# Fitting an antibody to a Streptomyces DUF7848 protein

A surface that mixes acidic, basic and nonpolar groups poses a problem of balance: a binder must cover the greasy parts without stranding a charge or a hydrogen-bonding group away from water. The site considered here, on a DUF7848 domain-containing protein from Streptomyces, presented such a mixture across loops, strands and a helix. All structures and binding effects below were predicted from computer models, and none was measured.

Target sequence: MIRHADWTVQPDHEPDAKPHTYAQECDLCGEGSTRSTDQEVGTLWILEHVRTNPSHHSYTQIVKRTFRTWMR

Starting antibody Fv: VH: QVQLVESGGGVVQPGRSLRLSCASSGFTDEFGAMHWVRQPPGKGLEWVAFIHLWDGQKYYSDSVKGRFTISRDNSKNTVYLQMNSLRAEDTALYYCARRVLDLTTRSIRAYWGQGTLVTVSS VL: EIVLTQSPSSLSASVQDRVTITCRASQVIYKELAWFQQKPGKAPKLLIYAADRLASGVPSRFRGSGSGTDFTLTISSLQPEDFATYYCQQPARRLMTFGGGTKVDIK

Predicted starting complex, target first:
């Protein structure tokens, strides 16, 4: 019987982990929000951008997440 | 200190090539678009191309499509304009430009370089 | 392609005059129109975006208006530093264009 090491991959919630961050990019023009741990920054950016650019109606959220592995 | 600096202009014969560079400094945002805009001597402004700084999507005016290529350097804050099959009508001062929304003030800041001159003459 | 037609192509004015420049788009562009100022030997400077919003650091004597296809830039009291060429620009979707420009000269 061949055994594989049991590895887990989980979102990194350890005290020393880099934070999860979010940003929004306009798919039409490539402009985007500041990266933030607060998703509302991106939402507010979209609302202001579309208000002044009504034809820019498609956006992509870009998330940075860290993961940690360990063996049990 | 936010700056855009164009370089690579010069005098060339029709049919030849040049590569322009737009070096940026002082920008911290991952996202944005860099534009090339040209101005023939004594004439108006003409948009040439732009690139999405994050995913590299590229767009060209019909006057340069198929001849010019915009690109970015993954390692640095530099955007390029490769200009092939140059024509006399490509003679212009070439600017790079970018704009940023300041969400705190809810206003736009626009940044332009000083331009680099391209002269195409026989 | 969206064509922007500016008028007049040039005008002469005195300090403290009210100056009005128009830009007409060949298609409906909502309020997606910008105005730039350019002085000889200098890069363009953004004045107005989204038809009627002032860019950072732009004096309030500049005012933009319009929507759809007809747009106006107004300088309420012309100052010596305002003698320049003015361009409208539409950044609609993925293709952008500039108007032909309006030169504002000293009378």
């Amino acid at each position: 019987m061949i055994r594989h090491a049991d590895w887990t991959v989980q979102p990194d919630h350890e005290p020393d982990a880099k934070p999860h961050t979010y940003a929004q990019e306009c798919d039409l023009c490539g402009e985007g929000s500041t990266r933030s741990t607060d998703q509302e920054v991106g939402t507010l950016w979209i609302l202001e951008h579309v208000r002044t650019n009504p034809s820019h109606h498609s956006y992509t959220q870009i998330v940075k997440r860290t993961f940690r592995t360990w063996m049990r | 200190q936010v700056q855009l600096v164009e370089s690579g202009g010069g005098v060339v014969q029709p049919g030849r090539s040049l590569r322009l560079s737009c070096a940026s400094s002082g920008f911290t945002d991952e996202f944005g678009a860099m534009h090339w805009v040209r101005q023939p001597p004594g004439k108006g402004l003409e948009w040439v191309a732009f690139i999405h700084l994050w995913d590299g999507q590229k767009y060209y005016s019909d006057s340069v499509k198929g001849r010019f290529t915009i690109s970015r350097d993954n390692s640095k804050n530099t955007v390029y304009l490769q200009m092939n099959s140059l024509r006399a009508e490509d003679t212009a001062l070439y600017y790079c430009a970018r704009r940023v929304l300041d969400l705190t003030t809810r206003s736009i800041r626009a940044y332009w370089g000083q331009g680099t001159l391209v002269t195409v003459s026989s | 392609e969206i064509v922007l037609t500016q008028s007049p192509s040039s005008l002469s004015a005195s300090v403290q005059d009210r100056v009005t420049i128009t830009c007409r788009a060949s298609q409906v562009i909502y309020k997606e129109l910008a105005w730039f100022q350019q002085k000889p030997g200098k890069a363009p400077k953004l004045l107005i975006y989204a038809a009627d919003r002032l860019a950072s650091g732009v004096p309030s004597r500049f005012r933009g208006s319009g929507s759809g296809t007809d747009f106006t830039l107004t300088i309420s009291s012309l100052q010596p530093e305002d003698f320049a060429t003015y361009y409208c620009q539409q950044p609609a979707r993925r293709l952008m264009t500039f108007g032909g420009g309006t030169k504002v000269d000293i009378k």

Numbering is sequential along each chain. Antibody residues are labelled heavy or light, and the others belong to the target. Each round was compared with the parent, the best design up to that point.

## The basic patch and the His56 loop

Round 1 changed heavy Glu30 to Tyr in CDR1, where the glutamate had formed salt bridges with Arg35 and Lys64. Predicted affinity was essentially unchanged. The tyrosine only grazed Arg35, while heavy Phe31 settled against that arginine and heavy Ala33 made a backbone hydrogen bond to Gly30. These adjustments may have offset the lost charge pairing. The parent was retained.

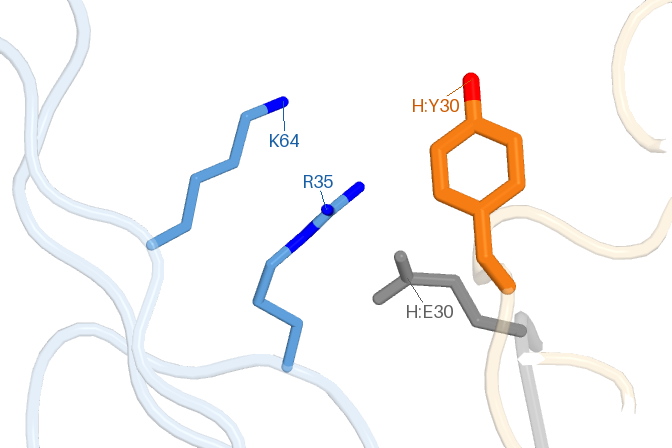
Heavy Glu30 to Tyr beside Arg35 and Lys64, with the old side chain in gray, the new one in orange and target residues in blue. These views use one predicted model apiece and draw its polar contacts as dashes; the discussion ignores those that don't recur across predictions.

In round 2, the substitution was light Pro91 to Ser, at a CDR3 position that had scarcely reached His56. The modelled interface improved, and this design became the parent. The serine's backbone hydrogen-bonded to His56, and light Tyr30 came to rest on Pro54 and Ser55, although heavy Glu30 lost Lys64. Removing proline's ring frees the main chain, which probably let the loop fit the target more closely.

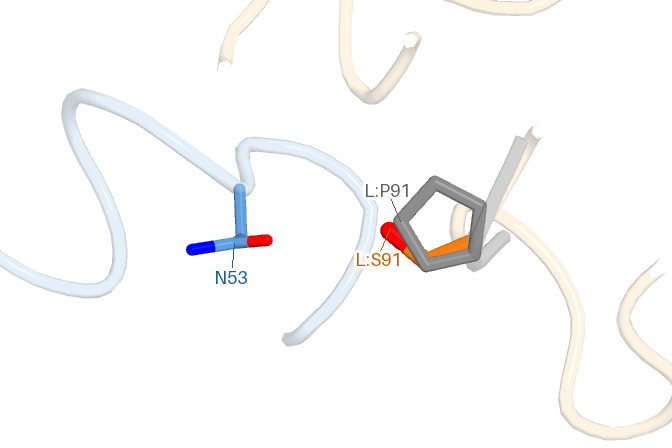
Light Pro91 to Ser, shown with target Asn53.

## The helix and its flanking loops

Round 3 combined heavy Leu101 to Phe with light Tyr30 to Trp. The leucine had lain against Trp45 and Glu48 on the helix, and the tyrosine against Pro54 and Ser55. The pair came out level with the parent in the prediction and was not kept. Heavy Phe101 held only Glu48, light Trp30 held only Pro54, and heavy Leu103 slipped off Leu44 and Trp45. The larger rings apparently found no extra surface to cover.

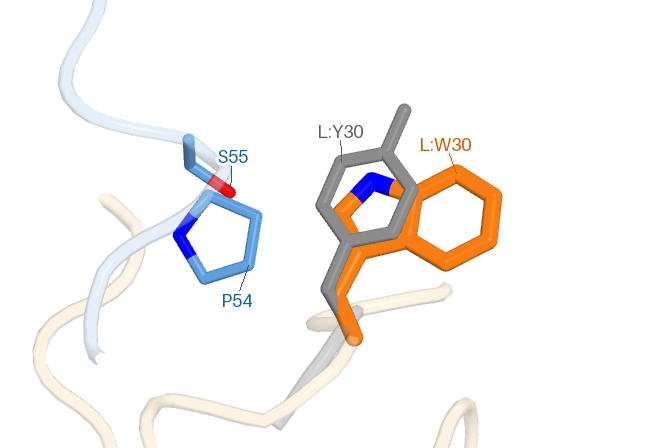
Light Tyr30 to Trp, with target Pro54 and Ser55.

Round 4 tested heavy Glu30 to Val, replacing the salt-bridge partner of Arg35. Predicted affinity held steady, as did the choice of parent. Valine made no lasting contact with the target. An exposed salt bridge often gains little over leaving both charges in water, which could explain the tolerance.

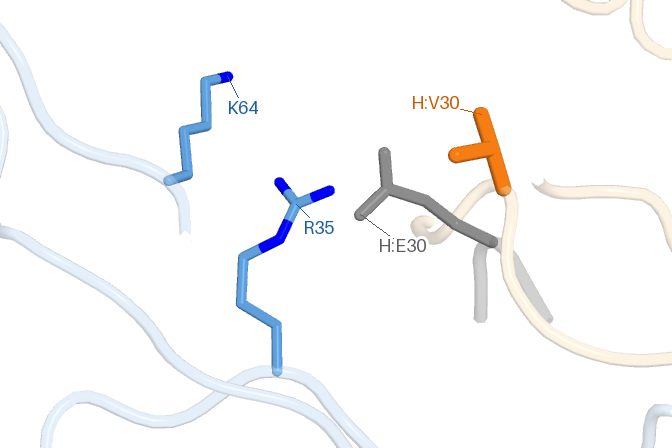
Heavy Glu30 to Val, with target Arg35 and Lys64.

Heavy Leu103, in CDR3, had covered Leu44, Trp45 and Glu48 when round 5 tried heavy Leu103 to Gln. The modelled interface neither improved nor deteriorated appreciably, and the leucine stayed. Glutamine merely brushed Thr34, and heavy Leu101 lost its packing on the helix as well. The contacts do not explain why so much could be given up at so little predicted cost.

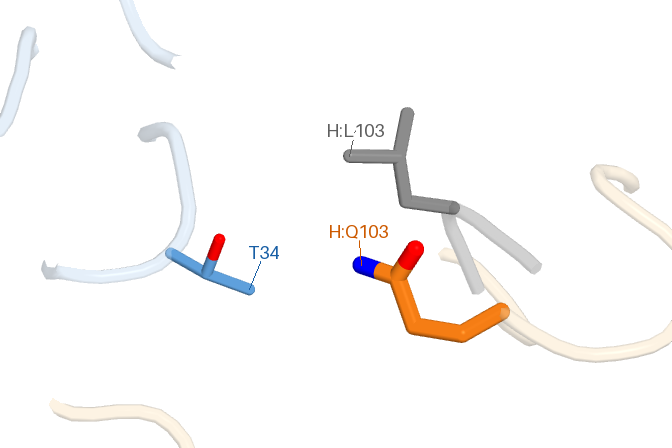
Heavy Leu103 to Gln near target Thr34, with the old binder laid onto the new pose.

Round 6 shortened the acid paired with Arg35 through heavy Glu30 to Asp. The substitution was computed to be neutral and was set aside. Aspartate preserved the salt bridge. Since tyrosine and valine had fared similarly without one, neither charge nor length seemed decisive here.

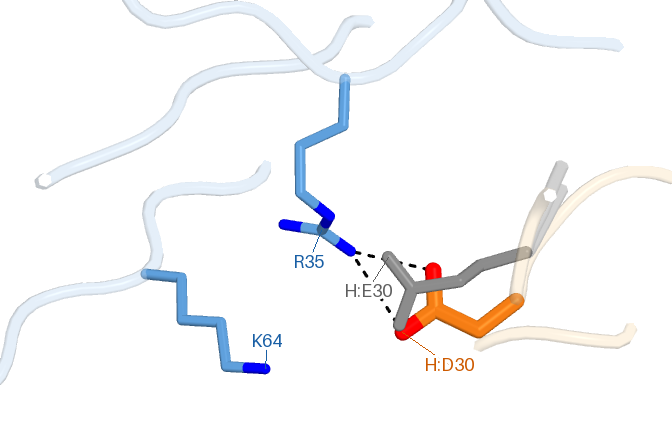
Heavy Glu30 to Asp, with target Arg35 and Lys64.

## The Thr52 edge and the surface around Cys29

Round 7 joined heavy Asp29 to Thr with light Ala50 to His. The aspartate had rested on Thr34 and the alanine on Thr52. This design came out behind in the prediction and was dropped. Light His50 kept the packing and added a hydrogen bond to the Thr52 backbone, but heavy Thr29 had no stable contact. Light Tyr30 also lost Ser55, and light Lys31 lost Pro54. Either the missing Thr34 contact or displacement by the bulkier histidine could have been responsible.

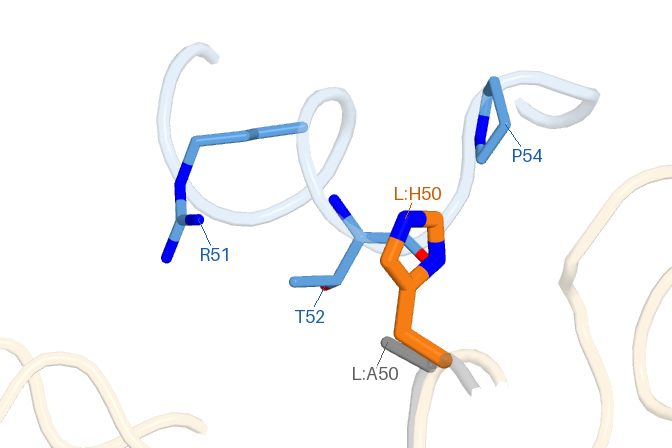
Light Ala50 to His, with target Arg51, Thr52 and Pro54.

Round 8 introduced heavy Phe31 to Val and light Tyr30 to Lys. The phenylalanine had touched Ala23, Gly32 and Ile62, and the tyrosine Pro54 and Ser55. Predicted affinity increased greatly, and both substitutions passed into the new parent.

Heavy Val31 lay against Glu25 and Gly32, while light Lys30 kept contact with Pro54. Around the valine, heavy Asp29 gained a hydrogen bond to Thr34, heavy Glu30 recovered Lys64, and heavy Ala33 packed on Gly30. Glycines leave a target's backbone exposed, so a smaller side chain may have allowed the whole loop to seat better. The lysine could also have contributed, as neither substitution was tested alone.

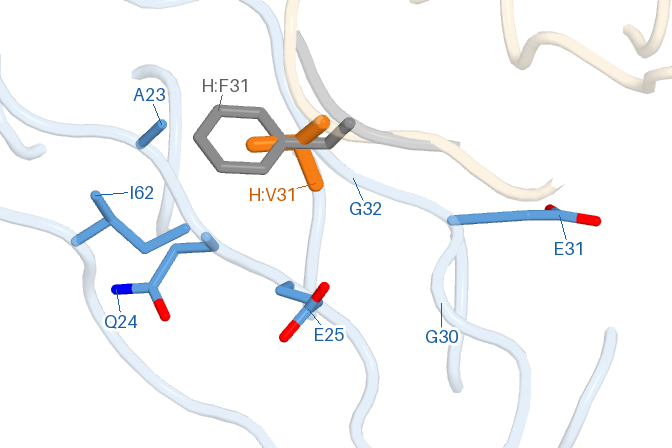
Heavy Phe31 to Val, with target residues including Ala23, Glu25, Gly32 and Ile62.

In round 9, heavy Phe50 to Trp enlarged the CDR2 ring that sat on Cys29. The change was computed to be unfavorable, so phenylalanine remained. Tryptophan spread across Leu28, Cys29 and Gly30, but heavy His52 left Cys29 and hydrogen-bonded to Glu25, and heavy Asp29 lost its hydrogen bond to Thr34. The indole probably won its wider footprint by disturbing its neighbors.

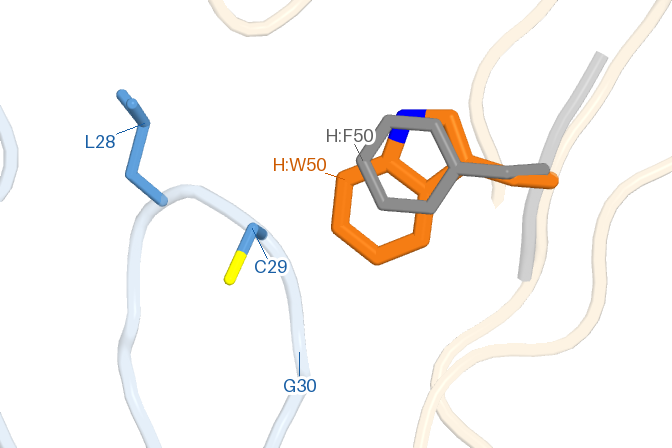
Heavy Phe50 to Trp, with target Leu28, Cys29 and Gly30.

## The Asp27–Thr34 stretch and the helix face

Round 10 paired heavy Asp29 to Arg with heavy Leu103 to Ile. The aspartate had packed and hydrogen-bonded at Thr34, and the leucine had covered Leu44, Trp45 and Glu48. The prediction showed no real difference, leaving the parent in place. Heavy Arg29 lay along Ser33 and Thr34 and hydrogen-bonded to the Gly32 backbone, while isoleucine reproduced the leucine's contacts. Each seemed to exchange one workable arrangement for another.

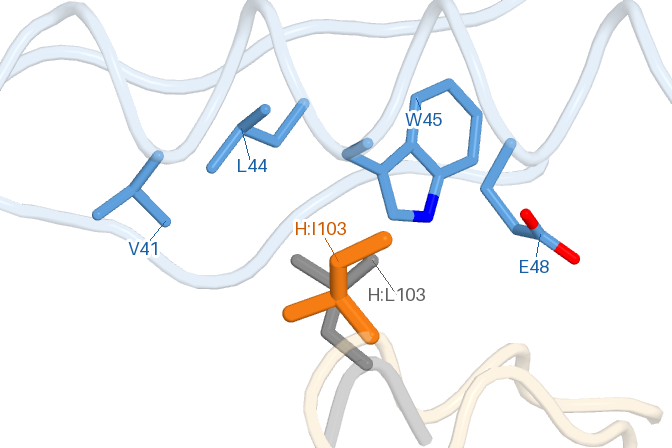
Heavy Leu103 to Ile, with target Val41, Leu44, Trp45 and Glu48.

Round 11 made the substitutions light Arg53 to Trp and light Arg94 to Phe. The former arginine had stood near the like charge of Arg51. The latter had packed on Leu28 and hydrogen-bonded to the backbone of Asp27 and Leu28. The modelled interface deteriorated, and both arginines were retained. Light Trp53 packed on Arg51 and Thr52, and light Phe94 still touched Leu28, but a phenyl ring cannot donate hydrogen bonds to backbone carbonyls. That loss plausibly outweighed any relief of repulsion, though the two effects were not separated.

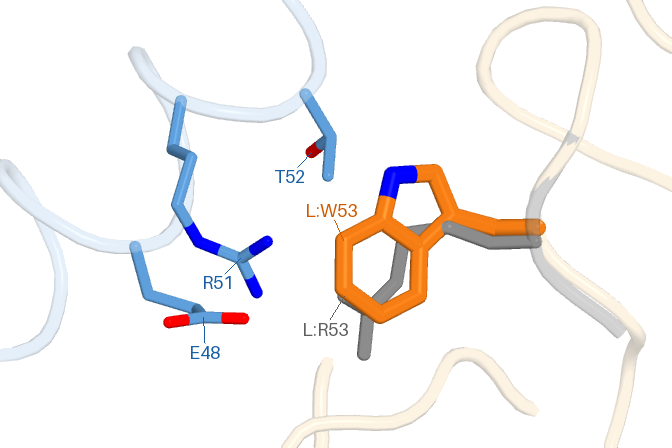
Light Arg53 to Trp, with target Glu48, Arg51 and Thr52.

Round 12 brought together heavy Asp29 to Arg and heavy His52 to Lys. The aspartate was still engaged with Thr34, and the histidine lay on Cys29 and Gly30. The design came out ahead in the prediction and became the parent, carrying both substitutions.

Heavy Arg29 again bonded to the Gly32 backbone and packed on Thr34. Heavy Lys52 kept contact with Gly30 and reached the Asp27 backbone with a hydrogen bond. Long, flexible donors seemed well suited to this acidic stretch. The neutral result with arginine in round 10 pointed toward the lysine, but its contribution was not isolated.

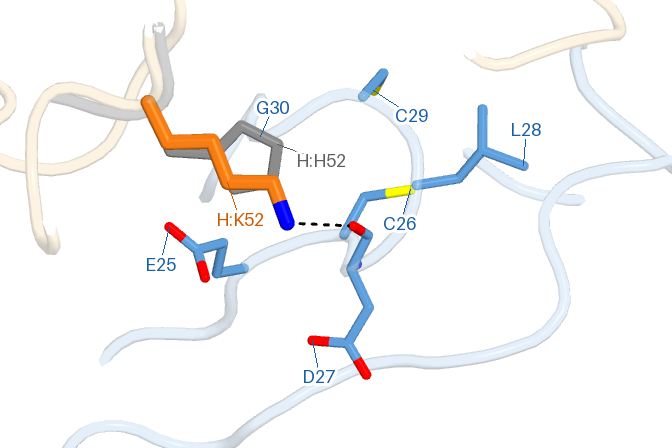
Heavy His52 to Lys, with the target segment from Glu25 to Gly30.

## The nonpolar contacts at Trp45 and Ile62

Round 13 combined heavy Leu103 to Ile with heavy Arg109 to Met. The leucine had spanned Leu44, Trp45 and Glu48, whereas the arginine had no persistent target contact. Predicted affinity barely moved, and neither was adopted. Isoleucine kept Leu44 and Trp45 but not Glu48, and methionine stayed clear of the target, presumably with little chance to influence it.

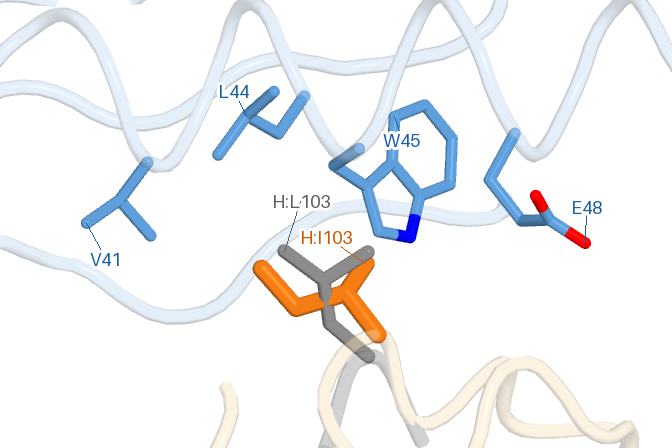
Heavy Leu103 to Ile, drawn against target Val41, Leu44, Trp45 and Glu48.

Round 14 examined heavy Leu103 to Ile alone, on the same helical patch. It tied with the parent in the prediction, and leucine was kept. Isoleucine covered Leu44, Trp45 and Glu48 just as leucine had, suggesting that this surface was indifferent to where the side chain branched.

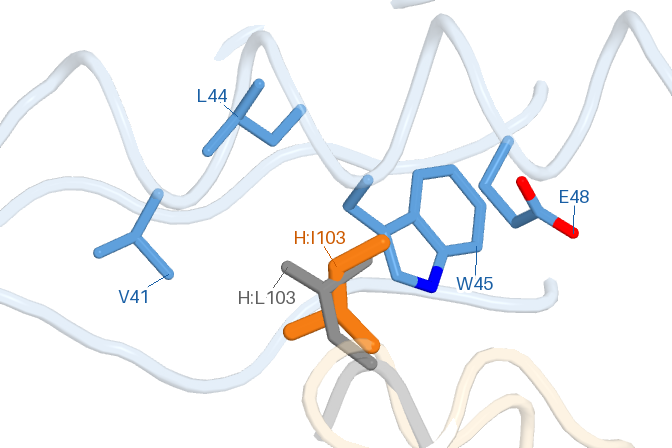
Heavy Leu103 to Ile as a single substitution, beside target Val41, Leu44, Trp45 and Glu48.

Round 15 tried heavy Trp54 to Phe, where the indole had rested on Ile62. The substitution was computed to make little difference, and the parent stood. Phenylalanine maintained the contact, so the smaller ring was apparently sufficient.

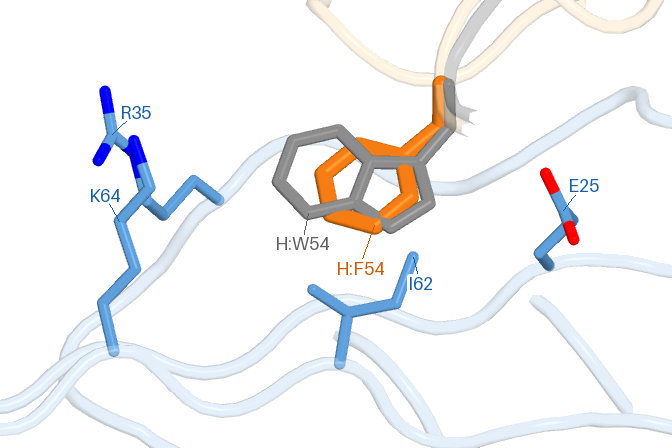
Heavy Trp54 to Phe, with target Glu25, Arg35, Ile62 and Lys64.

## The resulting interface

The best design was the parent from round 12, which came out far ahead of the start in the prediction and had a confidently modelled interface. It carried heavy Asp29 to Arg, Phe31 to Val and His52 to Lys, together with light Tyr30 to Lys and Pro91 to Ser.

Final antibody Fv: VH: QVQLVESGGGVVQPGRSLRLSCASSGFTREVGAMHWVRQPPGKGLEWVAFIKLWDGQKYYSDSVKGRFTISRDNSKNTVYLQMNSLRAEDTALYYCARRVLDLTTRSIRAYWGQGTLVTVSS VL: EIVLTQSPSSLSASVQDRVTITCRASQVIKKELAWFQQKPGKAPKLLIYAADRLASGVPSRFRGSGSGTDFTLTISSLQPEDFATYYCQQSARRLMTFGGGTKVDIK

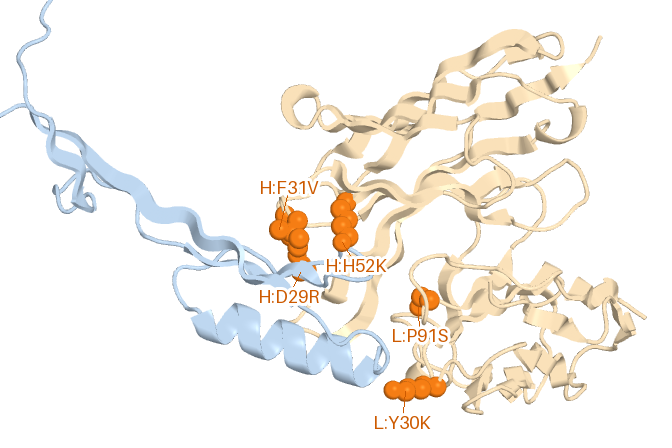
The whole final complex, with the target in pale blue, the binder in pale orange and side chains that differ from the start as orange spheres.

The predictions favored a close fit to the target's exposed backbone. Along Asp27 to Thr34, this meant compact residues at heavy 31 to 33, phenylalanine rather than tryptophan at heavy 50, and long hydrogen-bond donors at heavy 29, heavy 52 and light 94. At the Pro54 to His56 loop, they favored serine over proline at light 91, alongside light Lys30. The support for light Ser91 and heavy Phe50 was the most direct, because those positions were varied alone.

Light Glu32 bonded to Ser55, and heavy Arg99 and Arg106 paired with Glu31 and Glu48, although these residues were never varied. Aliphatic side chains at heavy 101 and 103 covered the helix, and an aromatic ring at heavy 54 covered Ile62. These positions tolerated the changes tried, as did heavy 30.

The predictions argued against extra bulk at heavy 50 and, less certainly, against enlarging light Ala50 while giving up the Thr34 contact, or replacing light Arg53 and Arg94 with aromatic rings. Overall, they favored side chains that left room for their neighbors and supplied hydrogen bonds to the target's main chain.